# Nanobody design against a DUF2171 domain-containing protein

The target was a DUF2171 domain-containing protein from a Deltaproteobacteria bacterium.

Target sequence: MDNQDRPAPPAASAPADQFYRGRIVRLSSGRQSGVVQSYSTGREIPFAFAHVVVLGDKRRFDDLHIATEVAYDVSWTSSGLRISVMKILN

Starting nanobody, numbered sequentially along the chain: QVQLQESGGGLVMTGGSLRLSCAVSGRTSSILAIAWFRQAPGKEREFVSGMDLYDGGTYSADSVKDRFTISRDKTKNTVYLQMNSLKPEDTAVYYCAASRSGGPRALLLAEKYDYWGQGTQVTVSS

Computed backbone of the complex, before any changes:
């Protein structure tokens, strides 16, 4: 019996998500760099791992694989829009 | 650099409305967030409403979310705060601020904002 009594989603806080979300779509181990594709905008945002503030328990470049989900922030740099903060989720 | 100029403040009766404007000029393509903050006498500056220019989302503090609306006219590089159903506790100096950093959590944090306007006074009388 299917029903509509699924748990309500958590009430949104402002802002409800504390990071943007995306997945790794490219990696270069030699440059220790990569690209995140945003879930919400579809934008591809590059990063150089040495310049990213990494949060959480997984903190090494080798923890990243194609399709790894990340939480992230962005900032404008002289080279363009870049990932500034990353949390490696799964 | 980026310059912000607020306008539209003034004296209004309880229950009234005001529309604040923030004209944004300079290197505007590098801005990822624009927000309104306010500061009442003797209180800390607090977030009111903000616009995330990375994903287009808007957010407002719980105390104002049913009464205040943030919007943008992209052709004029102007951000607005429509304030309805005003109360005496809304009395404050309102500041427009802009940031080169983007993130949903950072949008609420005054220390993440790089550019600030001079402020415009809003006074709500009984």
């Amino acid at each position: 019996m299917d029903n509509q009594d699924r748990p309500a989603p958590p009430a949104a806080s402002a802002p409800a998500d504390q990071f943007y979300r995306g997945r790794i779509v490219r990696l270069s181990s030699g440059r220790q760099s990569g690209v995140v594709q945003s879930y919400s905008t579809g934008r591809e945002i590059p990063f150089a791992f040495a310049h990213v503030v990494v949060l959480g328990d997984k903190r090494r470049f080798d923890d990243l694989h194609i399709a790894t989900e990340v939480a992230y922030d962005v900032s404008w740099t002289s080279s363009g829009l870049r990932i500034s903060v990353m949390k490696i989720l799964n | 650099q980026v310059q912000l100029q607020e306008s539209g403040g003034g004296l209004v009766m309880t229950g009234g409305s005001l529309r604040l404007s923030c004209a944004v000029s300079g290197r505007t393509s590098s801005i990822l967030a624009i927000a309104w903050f306010r500061q009442a006498p003797g209180k800390e500056r607090e977030f009111v409403s903000g616009m995330d220019l990375y994903d287009g989302g808007t957010y407002s503090a719980d105390s104002v979310k049913d009464r205040f609306t943030i919007s943008r006219d992209k052709t004029k590089n102007t951000v607005y705060l429509q304030m309805n159903s005003l109360k005496p506790e809304d009395t404050a100096v309102y500041y427009c601020a802009a940031s080169r950093s983007g993130g949903p959590r950072a949008l609420l944090l005054a220390e993440k904002y790089d550019y600030w306007g001079q402020g415009t006074q809003v006074t709500v009388s009984s």

All structures and binding effects here were predicted by computation, and none was measured.

## 1. Positions 101 and 102

The first variant put glycine in place of Ser101 and leucine in place of Gly102, both in CDR3. Ser101 had grazed the target's Val74 and Ser75, and Gly102 had made a backbone hydrogen bond with Val74.

The pair was flagged for a large predicted loss of affinity. No reliable pose emerged. Leucine may have been too bulky where the two backbones met, or the new glycine may have loosened the loop.

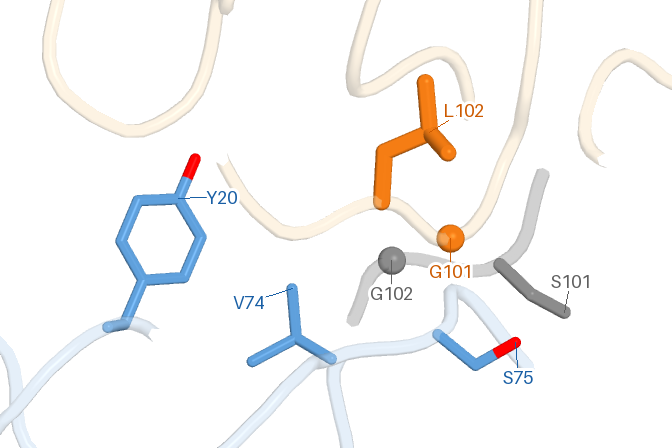
Glycine at 101 and leucine at 102 near the target's Tyr20, Val74 and Ser75, with old side chains gray, new ones orange and target residues blue. Dashes in these pictures mark polar contacts in a single prediction; the text follows the consensus of the predictions, so the two can differ.

## 2. Position 104

This variant had tryptophan in place of Pro104, a CDR3 residue nestled against the target's Pro15, Gln18, Phe19 and Tyr20.

Against the starting design, still the baseline, the change sharply lowered predicted affinity. The pose moved, and Trp104 held only Gln18, by packing and a backbone hydrogen bond. The binder's Arg105 lost its own contact with Gln18. Proline's compact, rigid ring probably both fitted this spot and shaped the loop.

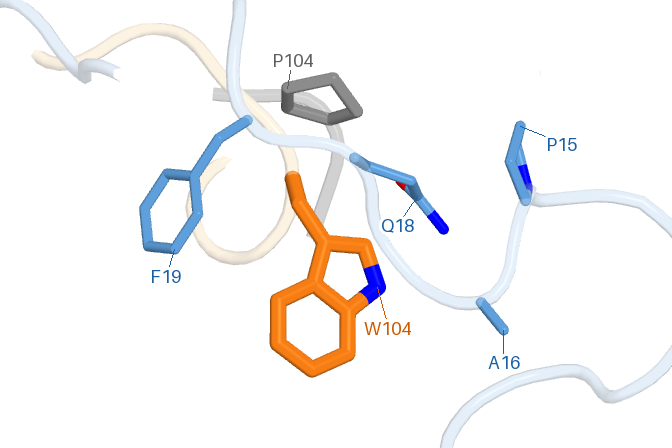
Tryptophan at 104 with the target's Pro15, Gln18 and Phe19, the old binder overlaid on the new pose.

## 3. Positions 32 and 55

Phenylalanine went in place of Leu32 in CDR1, and serine in place of Asp55 in CDR2. Leu32 had rested on the target's Val74, Ser75, Trp76 and Leu81, while Asp55 had only brushed Tyr20, Ser40 and Thr41.

For this variant, predicted binding deteriorated greatly. The complex could not be modelled with confidence. An aromatic ring may have overfilled the leucine's hydrophobic site, although neither change was tested alone.

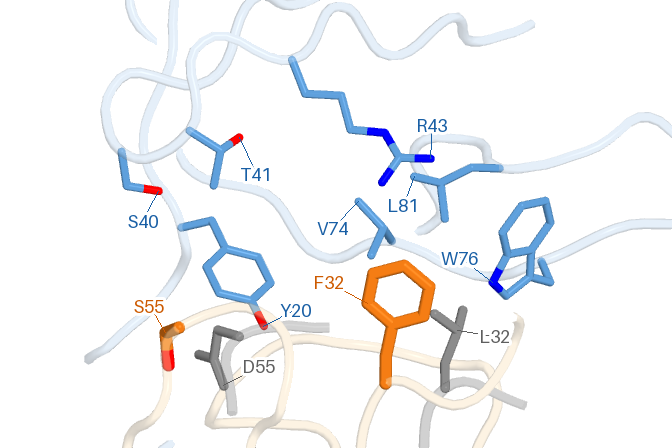
Phenylalanine at 32 and serine at 55, with target residues including Tyr20, Val74, Trp76 and Leu81.

## 4. Positions 105 and 108

In CDR3, threonine went in place of Arg105 and serine in place of Leu108. Arg105 had lain against the target's Gln18, and Leu108 against Ala14 and Pro15.

The flag here was a large predicted drop in affinity, so the starting design remained the baseline. Thr105 touched the target's Phe19 and hydrogen-bonded to Asp73, but Ser108 hardly reached its old partners. The shorter, polar side chains probably covered this target loop poorly.

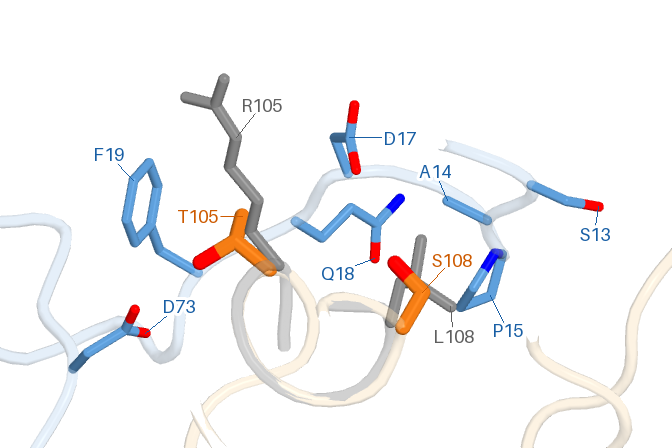
Threonine at 105 and serine at 108 with the target's Ala14, Pro15, Gln18, Phe19 and Asp73, the old binder overlaid on the new pose.

## 5. Positions 30 and 54

This variant had isoleucine in place of Ser30 in CDR1 and phenylalanine in place of Tyr54 in CDR2. Ser30 had touched the target's Trp76. Tyr54 had sat among Tyr20, Arg43, Tyr72, Val74 and Leu81, with a hydrogen bond to Tyr72.

Relative to the baseline, the pair raised predicted affinity, and both changes were carried forward. Ile30 stayed on the target's Trp76. Phe54 gave up the hydrogen bond and Leu81 but reached Thr41 and Ile45. Greater hydrophobicity may have suited either site.

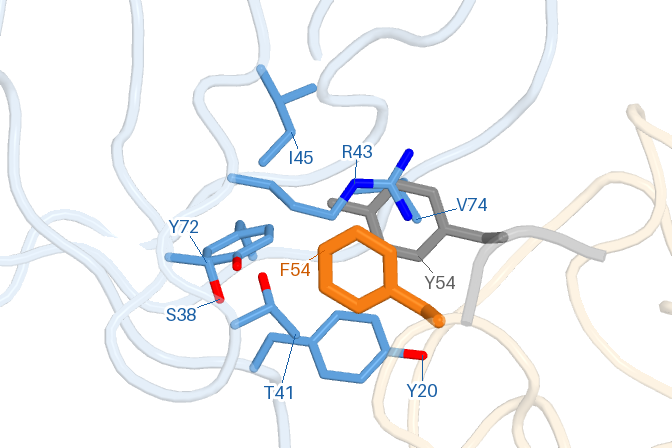
Phenylalanine at 54 among the target's Tyr20, Thr41, Arg43, Ile45, Tyr72 and Val74.

## 6. Positions 30 and 54

Next came glutamine in place of Ile30, which lay on the target's Trp76, and tyrosine in place of Phe54, which occupied the site lined by Tyr20, Ile45 and Tyr72.

For this variant, predicted binding stayed about the same, and the baseline was kept. Gln30 still touched the target's Trp76 and Tyr54 regained its bond to Tyr72, while the binder's Leu32 lost contacts. Either ring seemed acceptable at 54, so the earlier gain could not be assigned to removing the hydroxyl.

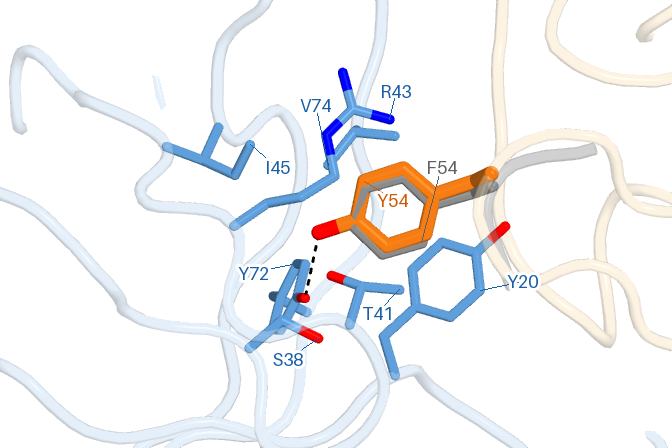
Tyrosine at 54 among the target's Tyr20, Thr41, Arg43, Tyr72 and Val74.

## 7. Positions 58 and 108

Isoleucine went in place of Thr58 in CDR2, and phenylalanine in place of Leu108 in CDR3. Thr58 had skimmed the target's Ala11, and Leu108 now touched only Pro15.

The pair was flagged for a predicted affinity gain and became the baseline. Ile58 made no lasting target contact, while Phe108 covered both Ala14 and Pro15. Aromatic rings often stack well on proline, but an indirect contribution from Ile58 could not be excluded.

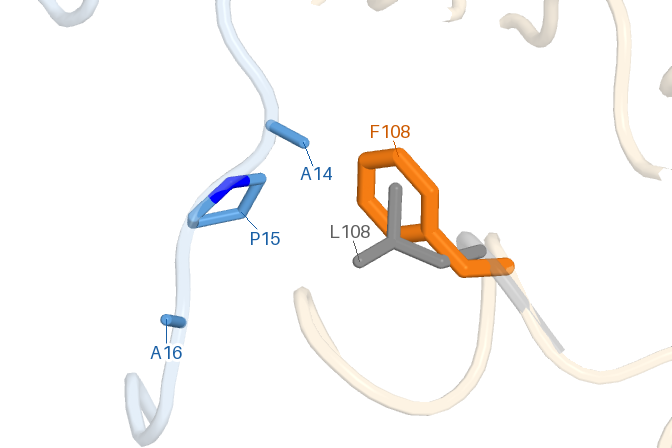
Phenylalanine at 108 beside the target's Ala14, Pro15 and Ala16.

## 8. Position 102

The single change was alanine in place of Gly102, the CDR3 residue whose backbone bonded to the target's Val74.

Compared with the baseline, it lowered predicted affinity and was not kept. Ala102 retained the bond and touched the target's Tyr20. The pose shifted, bringing the binder's Ser101 into a hydrogen bond with Ser75 and its Phe54 onto Leu81. These added contacts did not explain the loss.

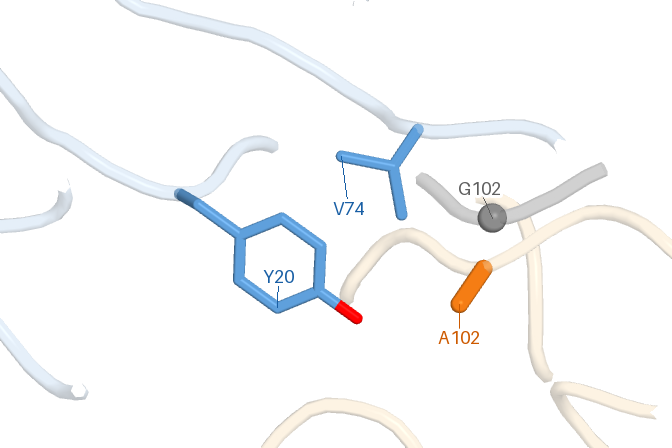
Alanine at 102 with the target's Tyr20 and Val74.

## 9. Positions 30 and 102

This variant combined threonine in place of Ile30 with alanine in place of Gly102. The old residues had contacted the target's Trp76 and Val74, respectively.

Predicted binding deteriorated, and the baseline stood. Thr30 remained on the target's Trp76, and Ala102 again added Tyr20. The result resembled that of alanine alone, so threonine apparently offered no compensation.

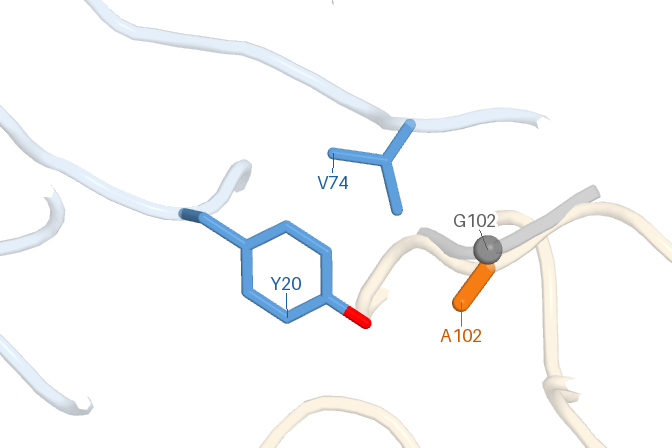
Alanine at 102 beside the target's Tyr20 and Val74.

## 10. Positions 54 and 59

In CDR2, glutamine went in place of Phe54 and aspartate in place of Tyr59. Phe54 had contacted the target's Tyr20, Arg43, Ile45, Tyr72 and Val74, and Tyr59 had rested on Pro15.

The variant drew a flag for a large predicted affinity loss. It gave no dependable pose. Replacing two aromatic rings with polar groups probably removed too much hydrophobic packing.

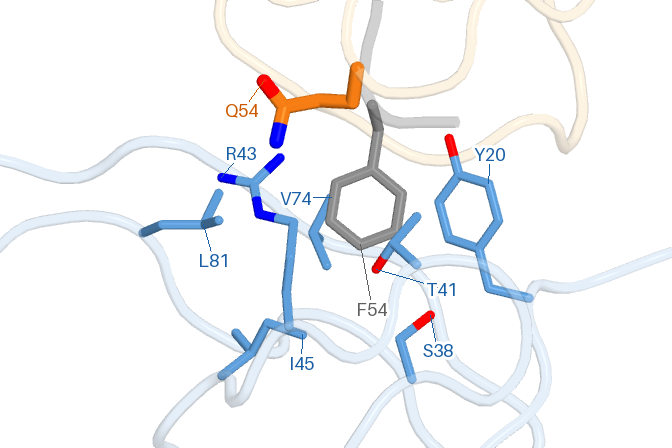
Glutamine at 54 with the target's Tyr20, Arg43, Ile45 and Val74, the variant overlaid on the earlier pose.

## 11. Positions 102 and 106

Here alanine in place of Gly102 was paired with leucine in place of Ala106, also in CDR3. Gly102 had bonded to the backbone of the target's Val74, and Ala106 had made no consistent target contact.

Against the baseline, the pair raised predicted affinity, and both changes were adopted. The pose shifted, Ala102 made its usual contacts, and Leu106 lay against the target's Asp73. Since alanine alone had been unfavorable, leucine appeared to make the difference, perhaps by supporting the loop. Whether it needed Ala102 was not tested.

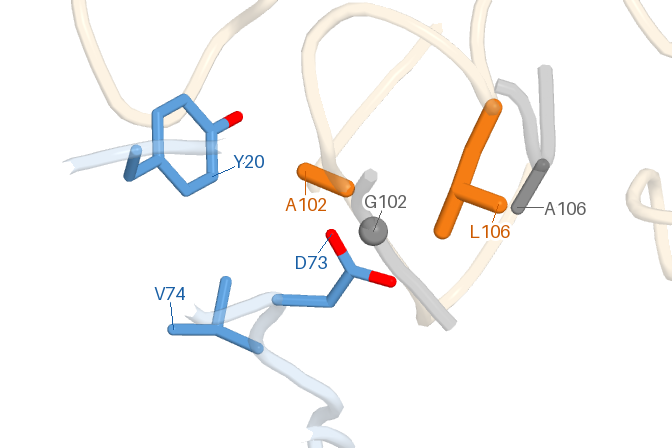
Alanine at 102 and leucine at 106 with the target's Tyr20, Asp73 and Val74.

## 12. Position 33

This variant had leucine in place of Ala33, a CDR1 residue with no persistent target contact.

Predicted binding improved, and the variant became the baseline. Leu33 did not engage the target either, so contacts did not explain the gain. It may have filled space within the nanobody and steadied the binding loops.

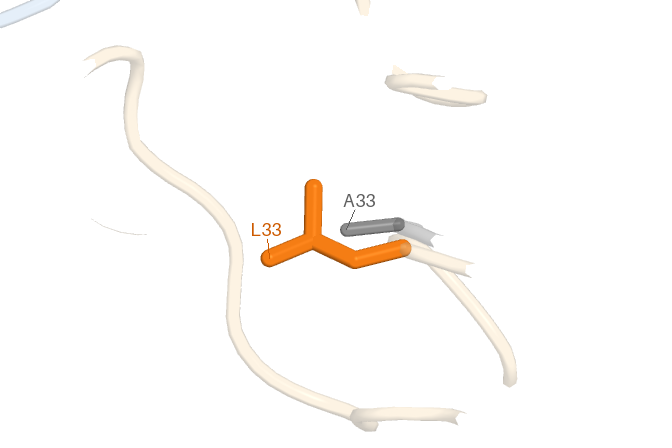
Leucine at 33, with no target residue close enough to be drawn.

## 13. Positions 100 and 103

In CDR3, asparagine went in place of Arg100 and threonine in place of Gly103. Both old residues had formed hydrogen bonds through their backbones, Arg100 to the target's Trp76 and Gly103 to Tyr20.

The flag was a large predicted loss of affinity, and the pair was dropped. Asn100 kept its bond, but the pose moved and Thr103 traded the target's Tyr20 for packing on Asp73. The loop may have needed glycine's backbone freedom, though losing the arginine could also have mattered.

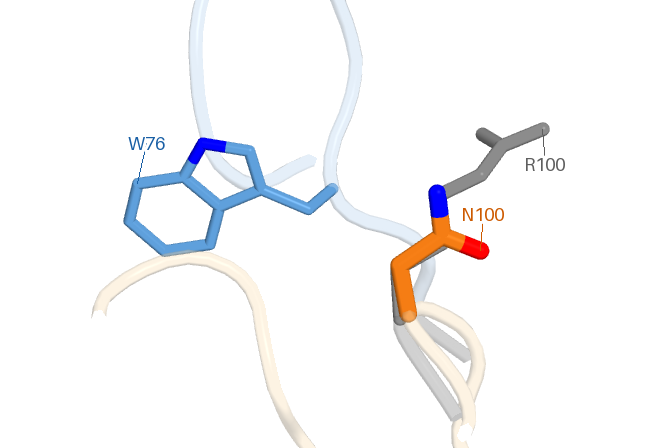
Asparagine at 100 beside the target's Trp76.

## 14. Positions 52 and 101

Alanine went in place of Asp52 in CDR2, and valine in place of Ser101 in CDR3. Each old residue had both packed against and hydrogen-bonded to a target partner, Asp52 with Tyr20 and Ser101 with Ser75.

Relative to the baseline, the pair lowered predicted affinity substantially and was discarded. Ala52 scarcely reached the target's Tyr20, and Val101 touched Ser75 without bonding. The binder's Ala102 and Gly103 also lost Tyr20, suggesting that the network around that tyrosine had come apart.

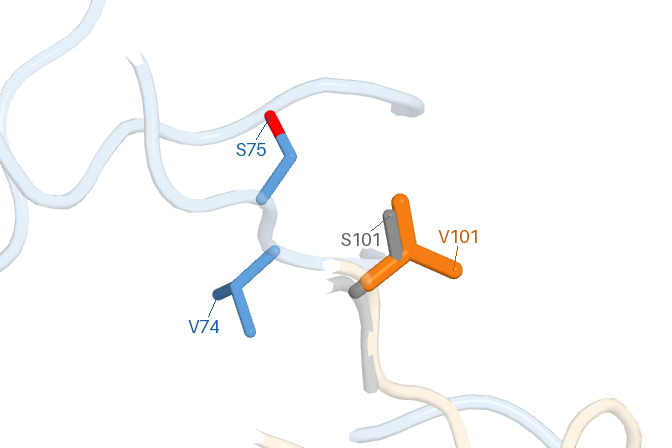
Valine at 101 with the target's Val74 and Ser75.

## 15. Positions 59 and 108

This variant had glutamine in place of Tyr59 in CDR2 and valine in place of Phe108 in CDR3. Both rings had rested on the target's Pro15.

Predicted binding persisted roughly unchanged, and the baseline was kept. In a shifted pose, Gln59 left the target while Val108 stayed on Pro15. One modest hydrophobic contact there was apparently enough.

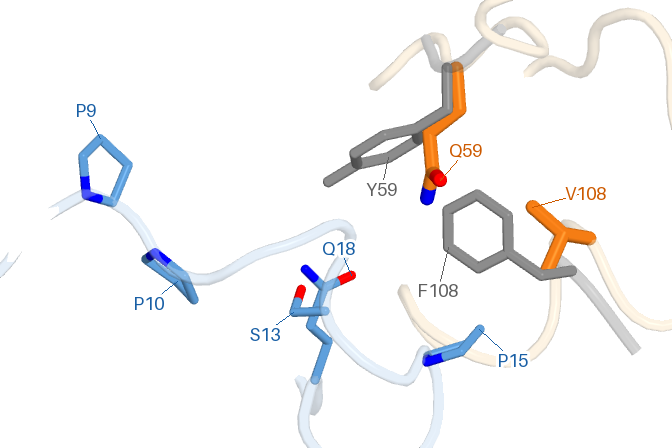
Glutamine at 59 and valine at 108 near the target's Ser13, Pro15 and Gln18.

## 16. Positions 31 and 55

Valine went in place of Ile31 in CDR1, and glutamate in place of Asp55 in CDR2. Ile31 had no regular target partner, and Asp55 lay against the target's Tyr20.

The pair was flagged as making little difference to predicted affinity and was not adopted. Val31 stayed clear of the target, while the longer Glu55 added Thr41 and hydrogen bonds to Ser38 and Ser40. The pose shifted and the binder's Leu32 and Phe54 lost some packing, which may have offset the new bonds.

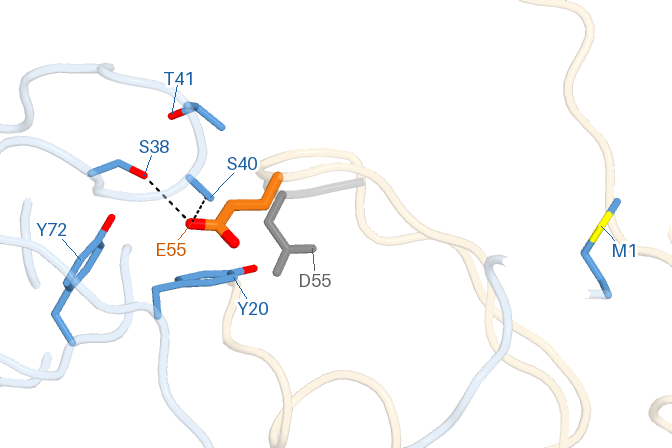
Glutamate at 55 with the target's Tyr20, Ser38, Ser40 and Thr41.

## Final design

Variant 12 was the best overall, with a confidently modelled interface and far better predicted binding than the start. It carried Ile30, Leu33, Phe54, Ile58, Ala102, Leu106 and Phe108.

Final sequence: QVQLQESGGGLVMTGGSLRLSCAVSGRTSIILLIAWFRQAPGKEREFVSGMDLFDGGIYSADSVKDRFTISRDKTKNTVYLQMNSLKPEDTAVYYCAASRSAGPRLLFLAEKYDYWGQGTQVTVSS

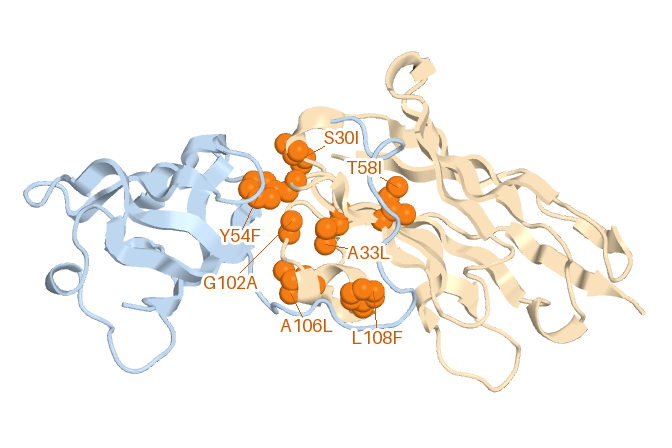
The whole final complex, with the target pale blue, the binder pale orange and side chains that differ from the start as orange spheres.

## What this target wants from a binder

The predictions favored a CDR3 whose backbone bonded to the target's Trp76, Val74 and Tyr20, through binder positions 100, 102 and 103. That stretch did best with serine at 101, glycine at 103 and proline at 104, and with alanine at 102 only when leucine occupied 106. In the final model, the binder's Asp52 also hydrogen-bonded to the target's Tyr20, and its Arg105 formed a salt bridge with Asp73.

Elsewhere, the predictions favored an aromatic ring at binder position 54, leucine at 32 for the target's Val74 and Leu81, and a hydrophobic side chain at 108 for Pro15. Leucine at 33 helped without touching the target. Positions 30, 31, 55 and 59 tolerated some variation.

The predictions argued against tryptophan at 104 and, on the weaker evidence of paired changes, against extra bulk at 32, 102 or 103, a polar replacement for the ring at 54, and removal of the hydrogen-bonding groups at 52 and 101. Added contacts alone did not reliably improve predicted binding.